Client: Which surface of Protein U, from Rhodanobacteraceae, does this minibinder cover?
Target: MNIFSRTSIMAGLALALGYSGIAGADTVTSSFQVRMTVQKACDVTTTAPTDLDFGAHASLATAITGLSTITVTCTPGSPYTVGLGAGLHAATPGDVATRRMSDGASHFVPYQLYQDVGHTTPWGETIGTDTFAATGTGSAQAASVYGLVPSANANAGAYTDTIAVTVTY
Starting binder: MKKLIVLLNYFISDGRSSMFDLVSEESDSEEVMERRVRAVIEQNEEKGYRFLSADRKDVELNGRKFRQLILKFEKED

Predicted complex (target, then binder):
């Protein structure tokens, strides 16, 4: 039996470990999860699309231009497209290449809608082909619609059409 | 999930009365509008979209009044 060395060593070692630092108050902690899902959203209605008004022109006028604006707000980072329909009076129904305005008396003025001021990029309704594509920022994004009437050689009168605006996101 | 918003704008013009007949733009617009809405719904349902809602909003811009029809659809990717 070796009673005097073991007891002293154990006591000294316990004191050395017990003073490595001051612990703060004892605390008990727990947690709960907070969660949310943000879904993609777009709005095209807060700022309505403007009318595209070509104005008044003589029947011999050519290369008449017009401008309108579509305002879209989509979730940041969300891809979206804007399609423009063929209107109510297309020579081939549903064919955006055949858009026409009508006077309501079977007279027509052909026109087109473009994504660019140079009238080189058509604006239609086929995703991957002729729609306008953008990425949402969470803020209003304005897109200009560039109209062209190649020739106003038609009966005198007022000509109109209505274009559906389709946002896909 | 793909989502679709179709915006149809119809004039609420200041209809001009004539001696013969005033085609009430409100009345004719309602009938034409209903036919077009049905067609748009059917066309998009044929593409696999589910119709969710139709909303109506009267808007004035630059002194012109028009009615927006706002059609919403969804489709699984």
């Amino acid at each position: 039996m070796n009673i005097f060395s073991r007891t002293s060593i154990m006591a000294g070692l316990a004191l050395a470990l017990g003073y490595s630092g001051i612990a703060g108050a004892d605390t008990v902690t727990s947690s709960f999860q907070v969660r949310m899902t943000v879904q993609k959203a777009c709005d095209v209605t807060t700022t309505a699309p403007t009318d595209l008004d070509f104005g008044a022109h003589a029947s011999l006028a050519t290369a008449i231009t017009g401008l309108s604006t579509i305002t879209v707000t989509c979730t940041p980072g969300s891809p979206y497209t804007v399609g423009l329909g063929a209107g109510l009076h297309a020579a081939t129904p549903g064919d955006v290449a055949t858009r026409r305005m009508s006077d309501g008396a079977s007279h027509f003025v052909p026109y087109q809608l473009y994504q660019d001021v140079g009238h080189t990029t058509p604006w239609g309704e086929t995703i991957g082909t002729d729609t306008f594509a953008a990425t949402g920022t969470g803020s209003a994004q304005a897109a200009s619609v560039y109209g062209l009437v190649p020739s106003a050689n038609a009966n005198a009168g007022a000509y109109t059409d209505t274009i559906a605006v389709t946002v896909t996101y | 999930m793909k989502k679709l918003i179709v915006l149809l704008n119809y004039f609420i013009s200041d209809g001009r009365s004539s001696m013969f007949d005033l085609v009430s733009e409100e009345s004719d617009s309602e009938e034409v509008m209903e036919r077009r809405v049905r067609a748009v719904i059917e066309q998009n349902e044929e593409k696999g979209y589910r119709f969710l809602s139709a909303d109506r909003k009267d808007v004035e811009l630059n002194g012109r009044k028009f009615r927006q029809l706002i059609l919403k659809f969804e489709k699984e990717d």

Consultant: It covers the target's C-terminal strand and nearby loops. The binder's first strand pairs with that strand through backbone hydrogen bonds to the target's Val165, Val167 and Tyr169. All structures and binding outcomes here are computed, not measured.

Client: The binder's first-strand Lys3 bonds to the target's Lys40 backbone and lies against Tyr169, while Val6 touches the target's Thr166. How does Lys3His/Val6Lys rank against the start?

Consultant: The start is predicted to bind more strongly. The variant has no reliable placement, so its contacts can't explain why.

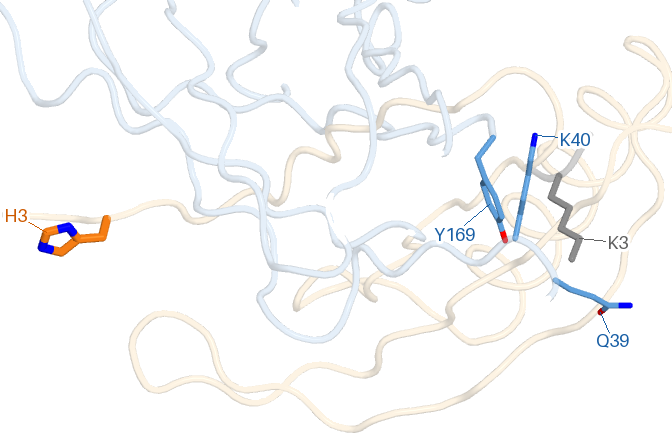
Lys3His overlaid on the earlier pose near target Gln39, Lys40 and Tyr169, with the old side chain gray, the new orange and the target blue. These views use one predicted model apiece and draw its polar contacts as dashes; a bond that most other predictions lack is treated as absent in the text.

Client: Does Lys3Ala alone impair binding?

Consultant: Yes, in the prediction. The pose is again uncertain, but lysine's long side chain probably matters for covering the target's Tyr169.

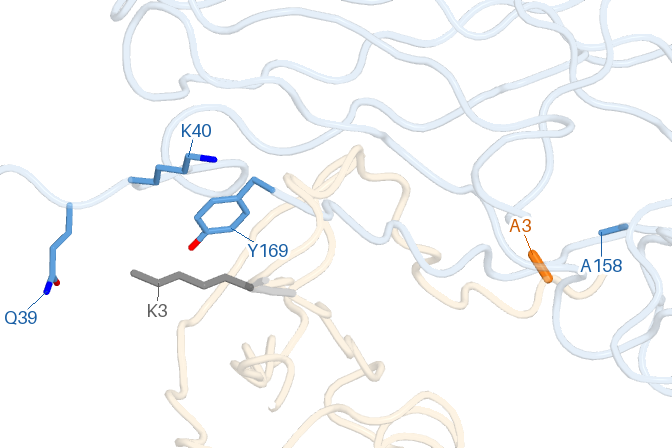
Lys3Ala overlaid on the earlier pose near target Lys40 and Tyr169.

Client: What happens to affinity with Arg16Gly, at a loop position without steady target contact?

Consultant: Predicted affinity rises, making this the incumbent, our best so far. Glycine makes no lasting contact either, so the interface offers no explanation.

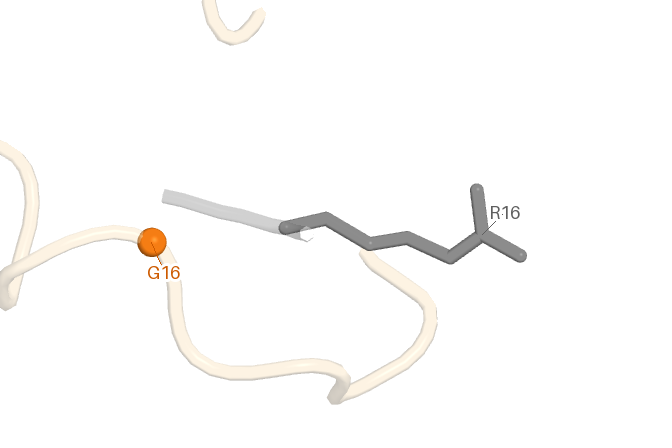
Arg16Gly, with the old binder overlaid on the new pose and no target residue near enough to draw.

Client: First-strand Leu4 touches the target's Thr168, and loop residue Gly15 has no steady partner. How does Leu4Ala/Gly15Pro rank?

Consultant: It appears stronger and becomes the incumbent. Alanine only grazes the target's strand, proline stays clear, and Lys3 loses its bond to the target's Lys40. Proline may stiffen the loop, but neither change is isolated.

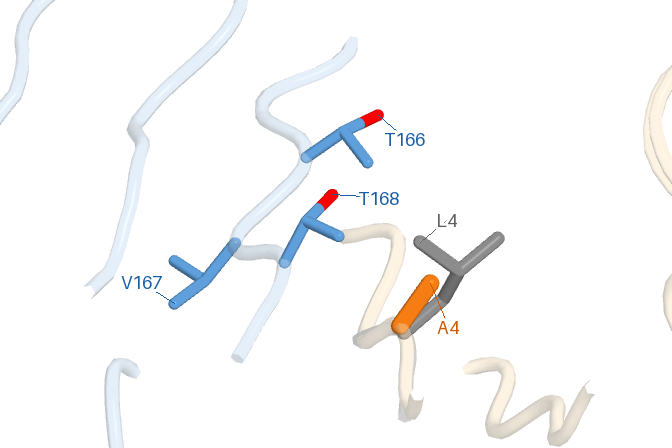
Leu4Ala beside target Thr166, Val167 and Thr168.

Client: First-strand Asp21 aside from the interface would be easy to overlook if it were in a strand, but it sits in a loop, without steady contact. Does Asp21Pro impair binding?

Consultant: No, predicted binding is left intact, and the incumbent stays. Proline gains no contact.

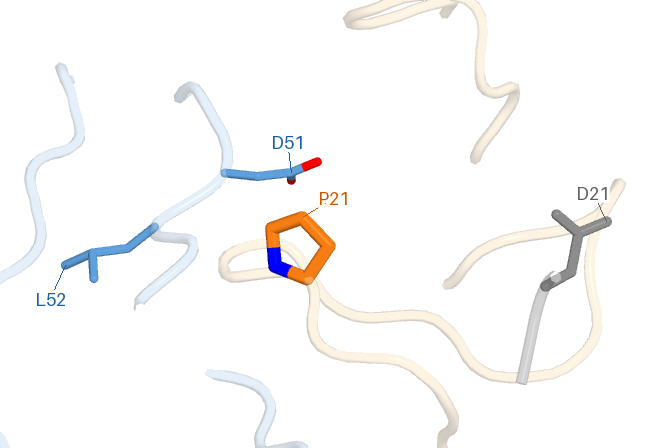
Asp21Pro near target Asp51 and Leu52, with the old binder overlaid on the new pose.

Client: First-strand Asn9 brushes the target's Pro49 and Thr162, and helix residue Gln43 has no regular partner. What does Asn9His/Gln43Lys do to affinity?

Consultant: Predicted affinity rises, and both changes are kept. Histidine rests on the target's Pro49, and lysine forms a salt bridge with its Glu125. Either could help.

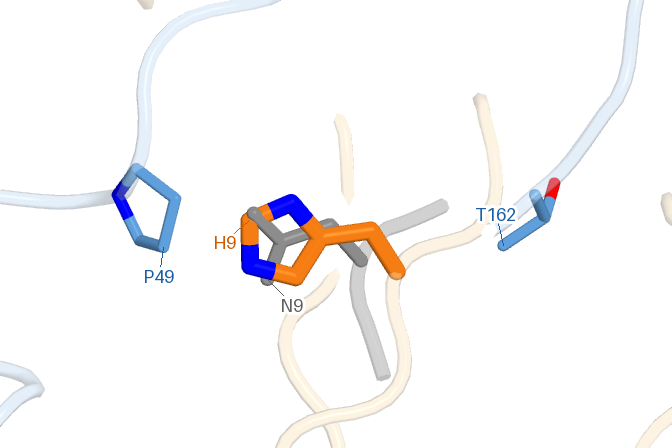
Asn9His beside target Pro49 and Thr162.

Client: Helix residue Arg36 contacts the target's Leu88 and Thr162, and second-strand Lys57 bonds to its Thr45 backbone. How does Arg36Lys/Lys57Ala rank?

Consultant: The incumbent is predicted to bind far more strongly. Lysine keeps only the Leu88 contact, and alanine loses the hydrogen bond. The blame can't be divided.

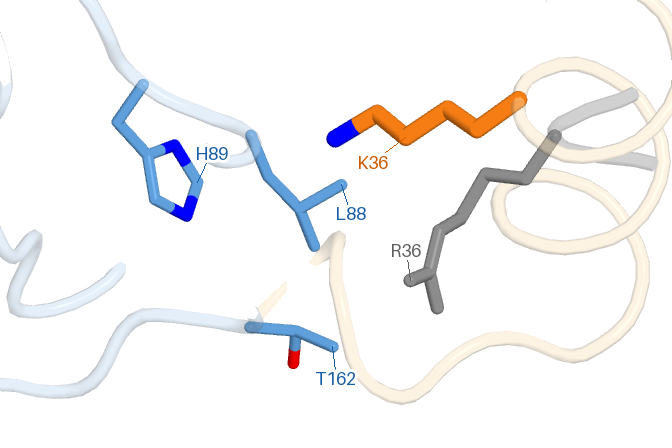
Arg36Lys near target Leu88, His89 and Thr162.

Client: Does Arg36Glu/Phe66Tyr impair binding? It replaces the same arginine, plus a third-strand phenylalanine touching the target's Ala48.

Consultant: No, it improves predicted binding and becomes the incumbent. Glutamate still meets the target's Leu88, and tyrosine's hydroxyl offers a hydrogen bond to its Asp51. Lys57's bond disappears here too, so it seems dispensable.

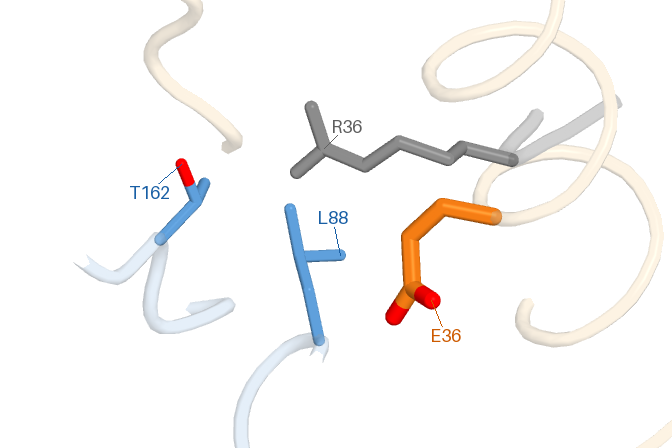
Arg36Glu beside target Leu88 and Thr162.

Client: What happens with Lys3Ser/Val6Leu, where the old residues lie against the target's Tyr169 and Thr166?

Consultant: Predicted affinity falls sharply. Both replacements merely skim the target, and position 3 loses its backbone bond to Tyr169. The strand pairing probably loosens.

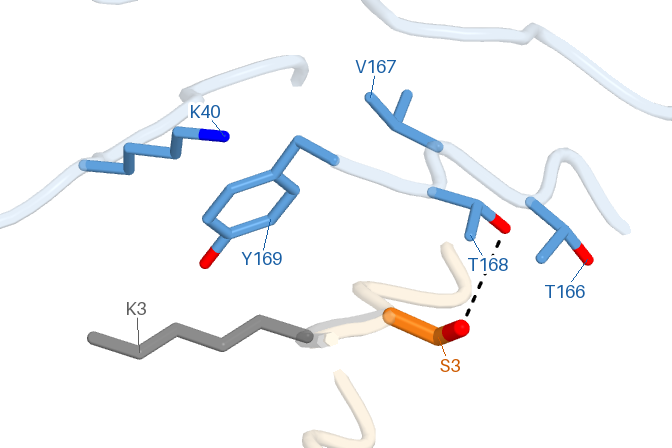
Lys3Ser near target Lys40, Val167, Thr168 and Tyr169.

Client: Val6 touches the target's Thr166, and first-strand Leu8 its Ala164. How does Val6Phe/Leu8Met rank?

Consultant: The incumbent looks far stronger in the prediction. Phenylalanine moves to the target's Ala164, methionine touches Ala164 and Thr162, and the binder's Glu36 leaves Leu88. Compact, strand-favoring valine may fit best, though it is never replaced alone.

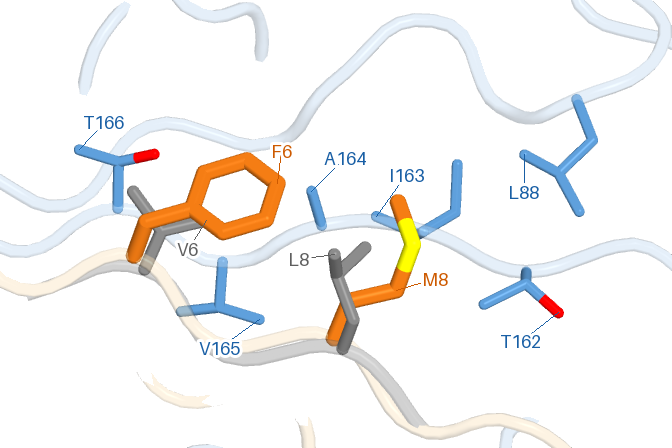
Val6Phe/Leu8Met near target Thr162, Ala164 and Thr166.

Client: First-strand Tyr10 rests on the target's Thr162, while loop residue Phe20 has no steady contact. Does Tyr10Phe/Phe20Met impair binding?

Consultant: No, predicted binding improves, giving a new incumbent. The ring stays on Thr162, methionine remains free, and the binder's Asp28 gains a hydrogen bond to Thr162. Losing the hydroxyl might make room for that, though either change could be responsible.

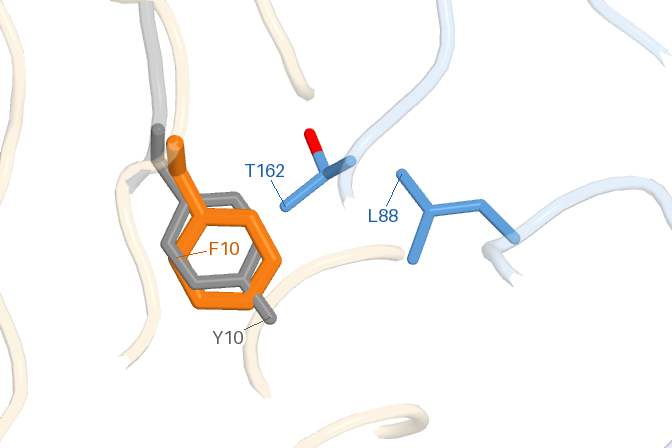
Tyr10Phe beside target Leu88 and Thr162.

Client: His9 now only brushes the target's Ala48, Pro49 and Thr162, and loop residue Ser17 has no partner. What does His9Asn/Ser17Asp do?

Consultant: Predicted affinity holds steady, so the incumbent stays. Asparagine makes similarly faint contacts and aspartate nothing lasting, suggesting that histidine isn't essential.

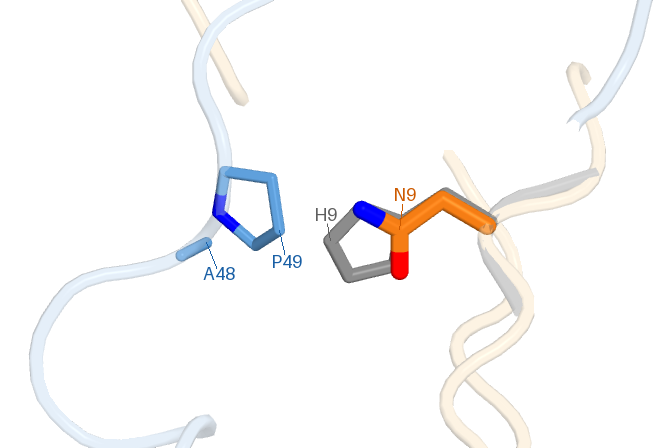
His9Asn near target Ala48 and Pro49.

Client: How does His9Asn/Leu61Lys rank? Second-strand Leu61 lies against the target's Ala48.

Consultant: They look equivalent in the prediction, and nothing is adopted. Lysine bonds to the target's Pro49 backbone and pairs with Asp51, but the binder's Arg64 loses its own bridge to Asp51. That is probably an even trade.

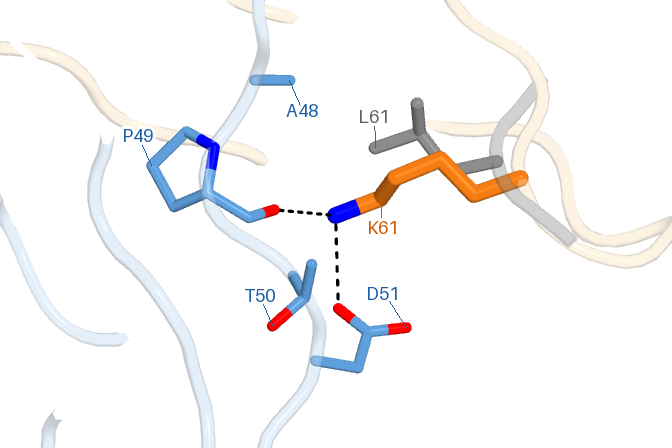
Leu61Lys near target Ala48, Pro49 and Asp51.

Client: Does His9Thr/Glu25Val impair binding? Besides the lightly engaged histidine, it replaces a loop glutamate touching the target's Thr160.

Consultant: Yes, predicted binding is severely impaired. Threonine just grazes the target's Thr162, valine loses Thr160, the pose shifts, and Asp28's hydrogen bond goes. Glu25 may steady this end, but it isn't tested alone.

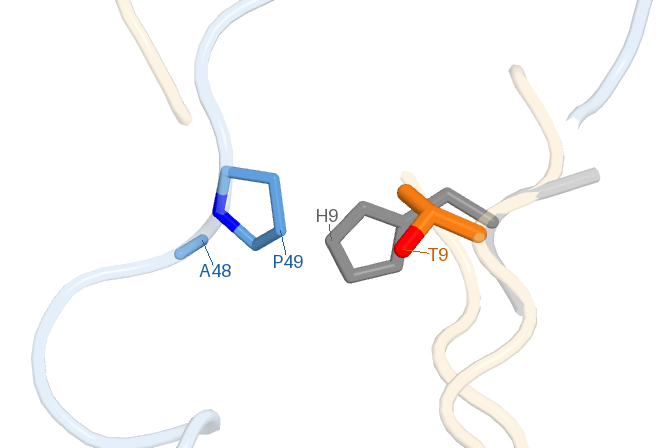
His9Thr near target Ala48 and Pro49.

Client: What happens with Leu61Lys/Asn62Glu, replacing the leucine on the target's Ala48 and a loop asparagine without steady contact?

Consultant: Predicted affinity falls. Lysine now only brushes the target's Thr50, and glutamate finds no partner. The added negative charge may discourage lysine's bridge to the target's Asp51.

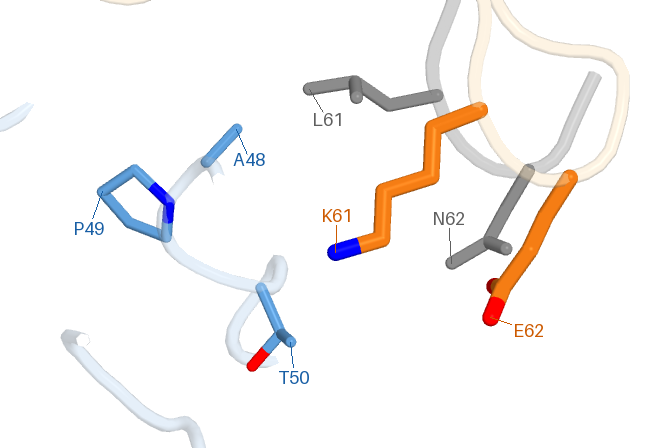
Leu61Lys/Asn62Glu near target Ala48, Pro49 and Thr50.

Client: Loop residue Met19 has no steady contact. How does His9Asn/Met19Gly rank?

Consultant: Predicted binding is about equal, so the incumbent stays. Asparagine again skims the target's Pro49 and Thr162, and glycine adds no contact.

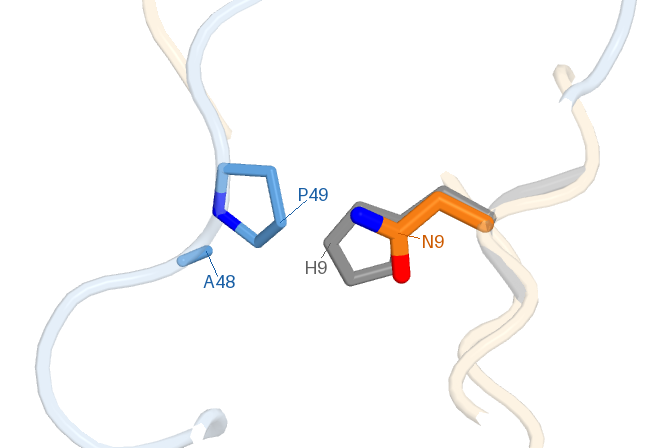
His9Asn beside target Ala48 and Pro49.

Client: First-strand Ile5 bonds to the target's Val167 backbone and touches Tyr169, and third-strand Ile70 meets its Thr45. Does Ile5Thr/Ile70Val impair binding?

Consultant: No, predicted binding is left intact, and the incumbent stays. Both side-chain contacts fade, but the backbone bond survives. Threonine and valine are beta-branched like isoleucine, which probably preserves the strands.

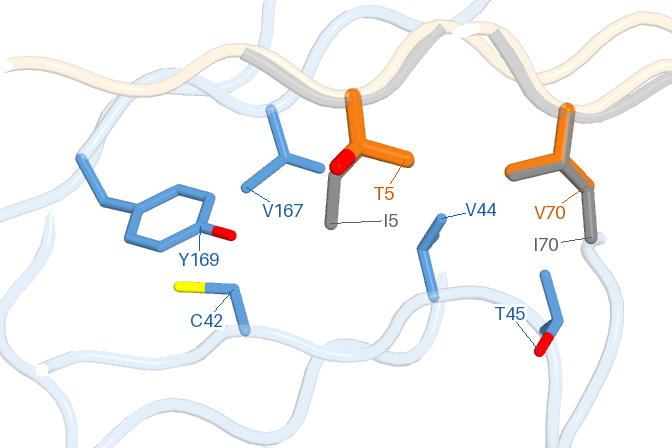
Ile5Thr/Ile70Val near target Thr45, Val167 and Tyr169.

Client: Glu36 rests on the target's Leu88. What does Glu36Arg do to affinity?

Consultant: Predicted affinity falls steeply. Arginine still touches Leu88, but the pose shifts. Lys57 regains its bond, while Asp28's hydrogen bond and Arg64's salt bridge vanish. This single change supports glutamate over arginine. Lysine's result also fits a dislike of positive charge, though no charged partner explains it.

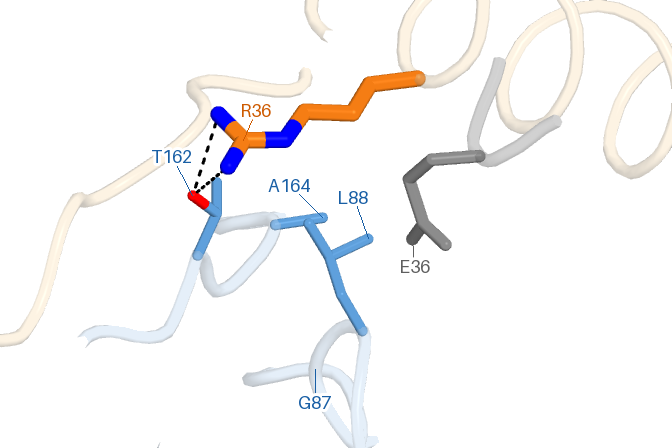
Glu36Arg near target Gly87, Leu88, Thr162 and Ala164.

Client: Which design is best overall?

Consultant: The one reached with Tyr10Phe/Phe20Met, which also carries Arg16Gly, Leu4Ala/Gly15Pro, Asn9His/Gln43Lys and Arg36Glu/Phe66Tyr. It has a confident modelled interface and far stronger predicted binding than the start.
Final binder: MKKAIVLLHFFISDPGSSMMDLVSEESDSEEVMEREVRAVIEKNEEKGYRFLSADRKDVELNGRKYRQLILKFEKED

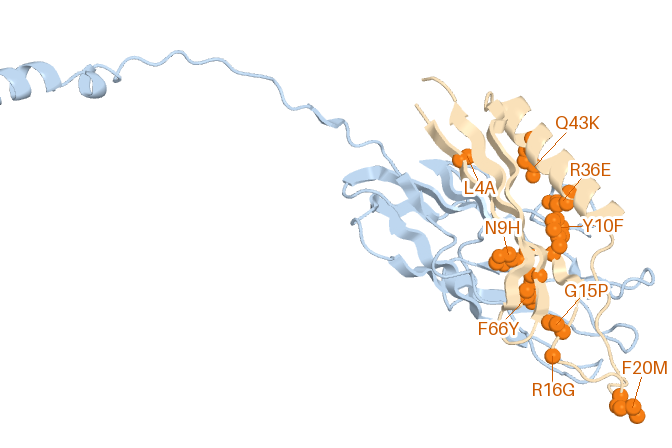
The final complex, with the target pale blue, the binder pale orange and side chains differing from the start as orange spheres.

Client: So what does this target want?

Consultant: The predictions favor a binder strand paired with the target's Val165, Val167 and Tyr169. Along it, they favor long Lys3 against Tyr169, compact Val6 on Thr166, and hydrophobic Leu7, Leu8 and Phe10 against Pro49, Ala164 and Thr162, respectively. Binder positions 4, 5, 9 and 70 tolerate some smaller residues.

Around that strand, the favored design puts Glu36 by the target's Leu88, Lys43 by Glu125, Arg64 and Tyr66 by Asp51, Glu25 by Thr160 and Asp28 by Thr162. Most of these preferences rest on paired changes or contacts alone. The predictions argue most directly against shortening Lys3 or restoring Arg36, and more tentatively against enlarging Val6 or putting valine at 25.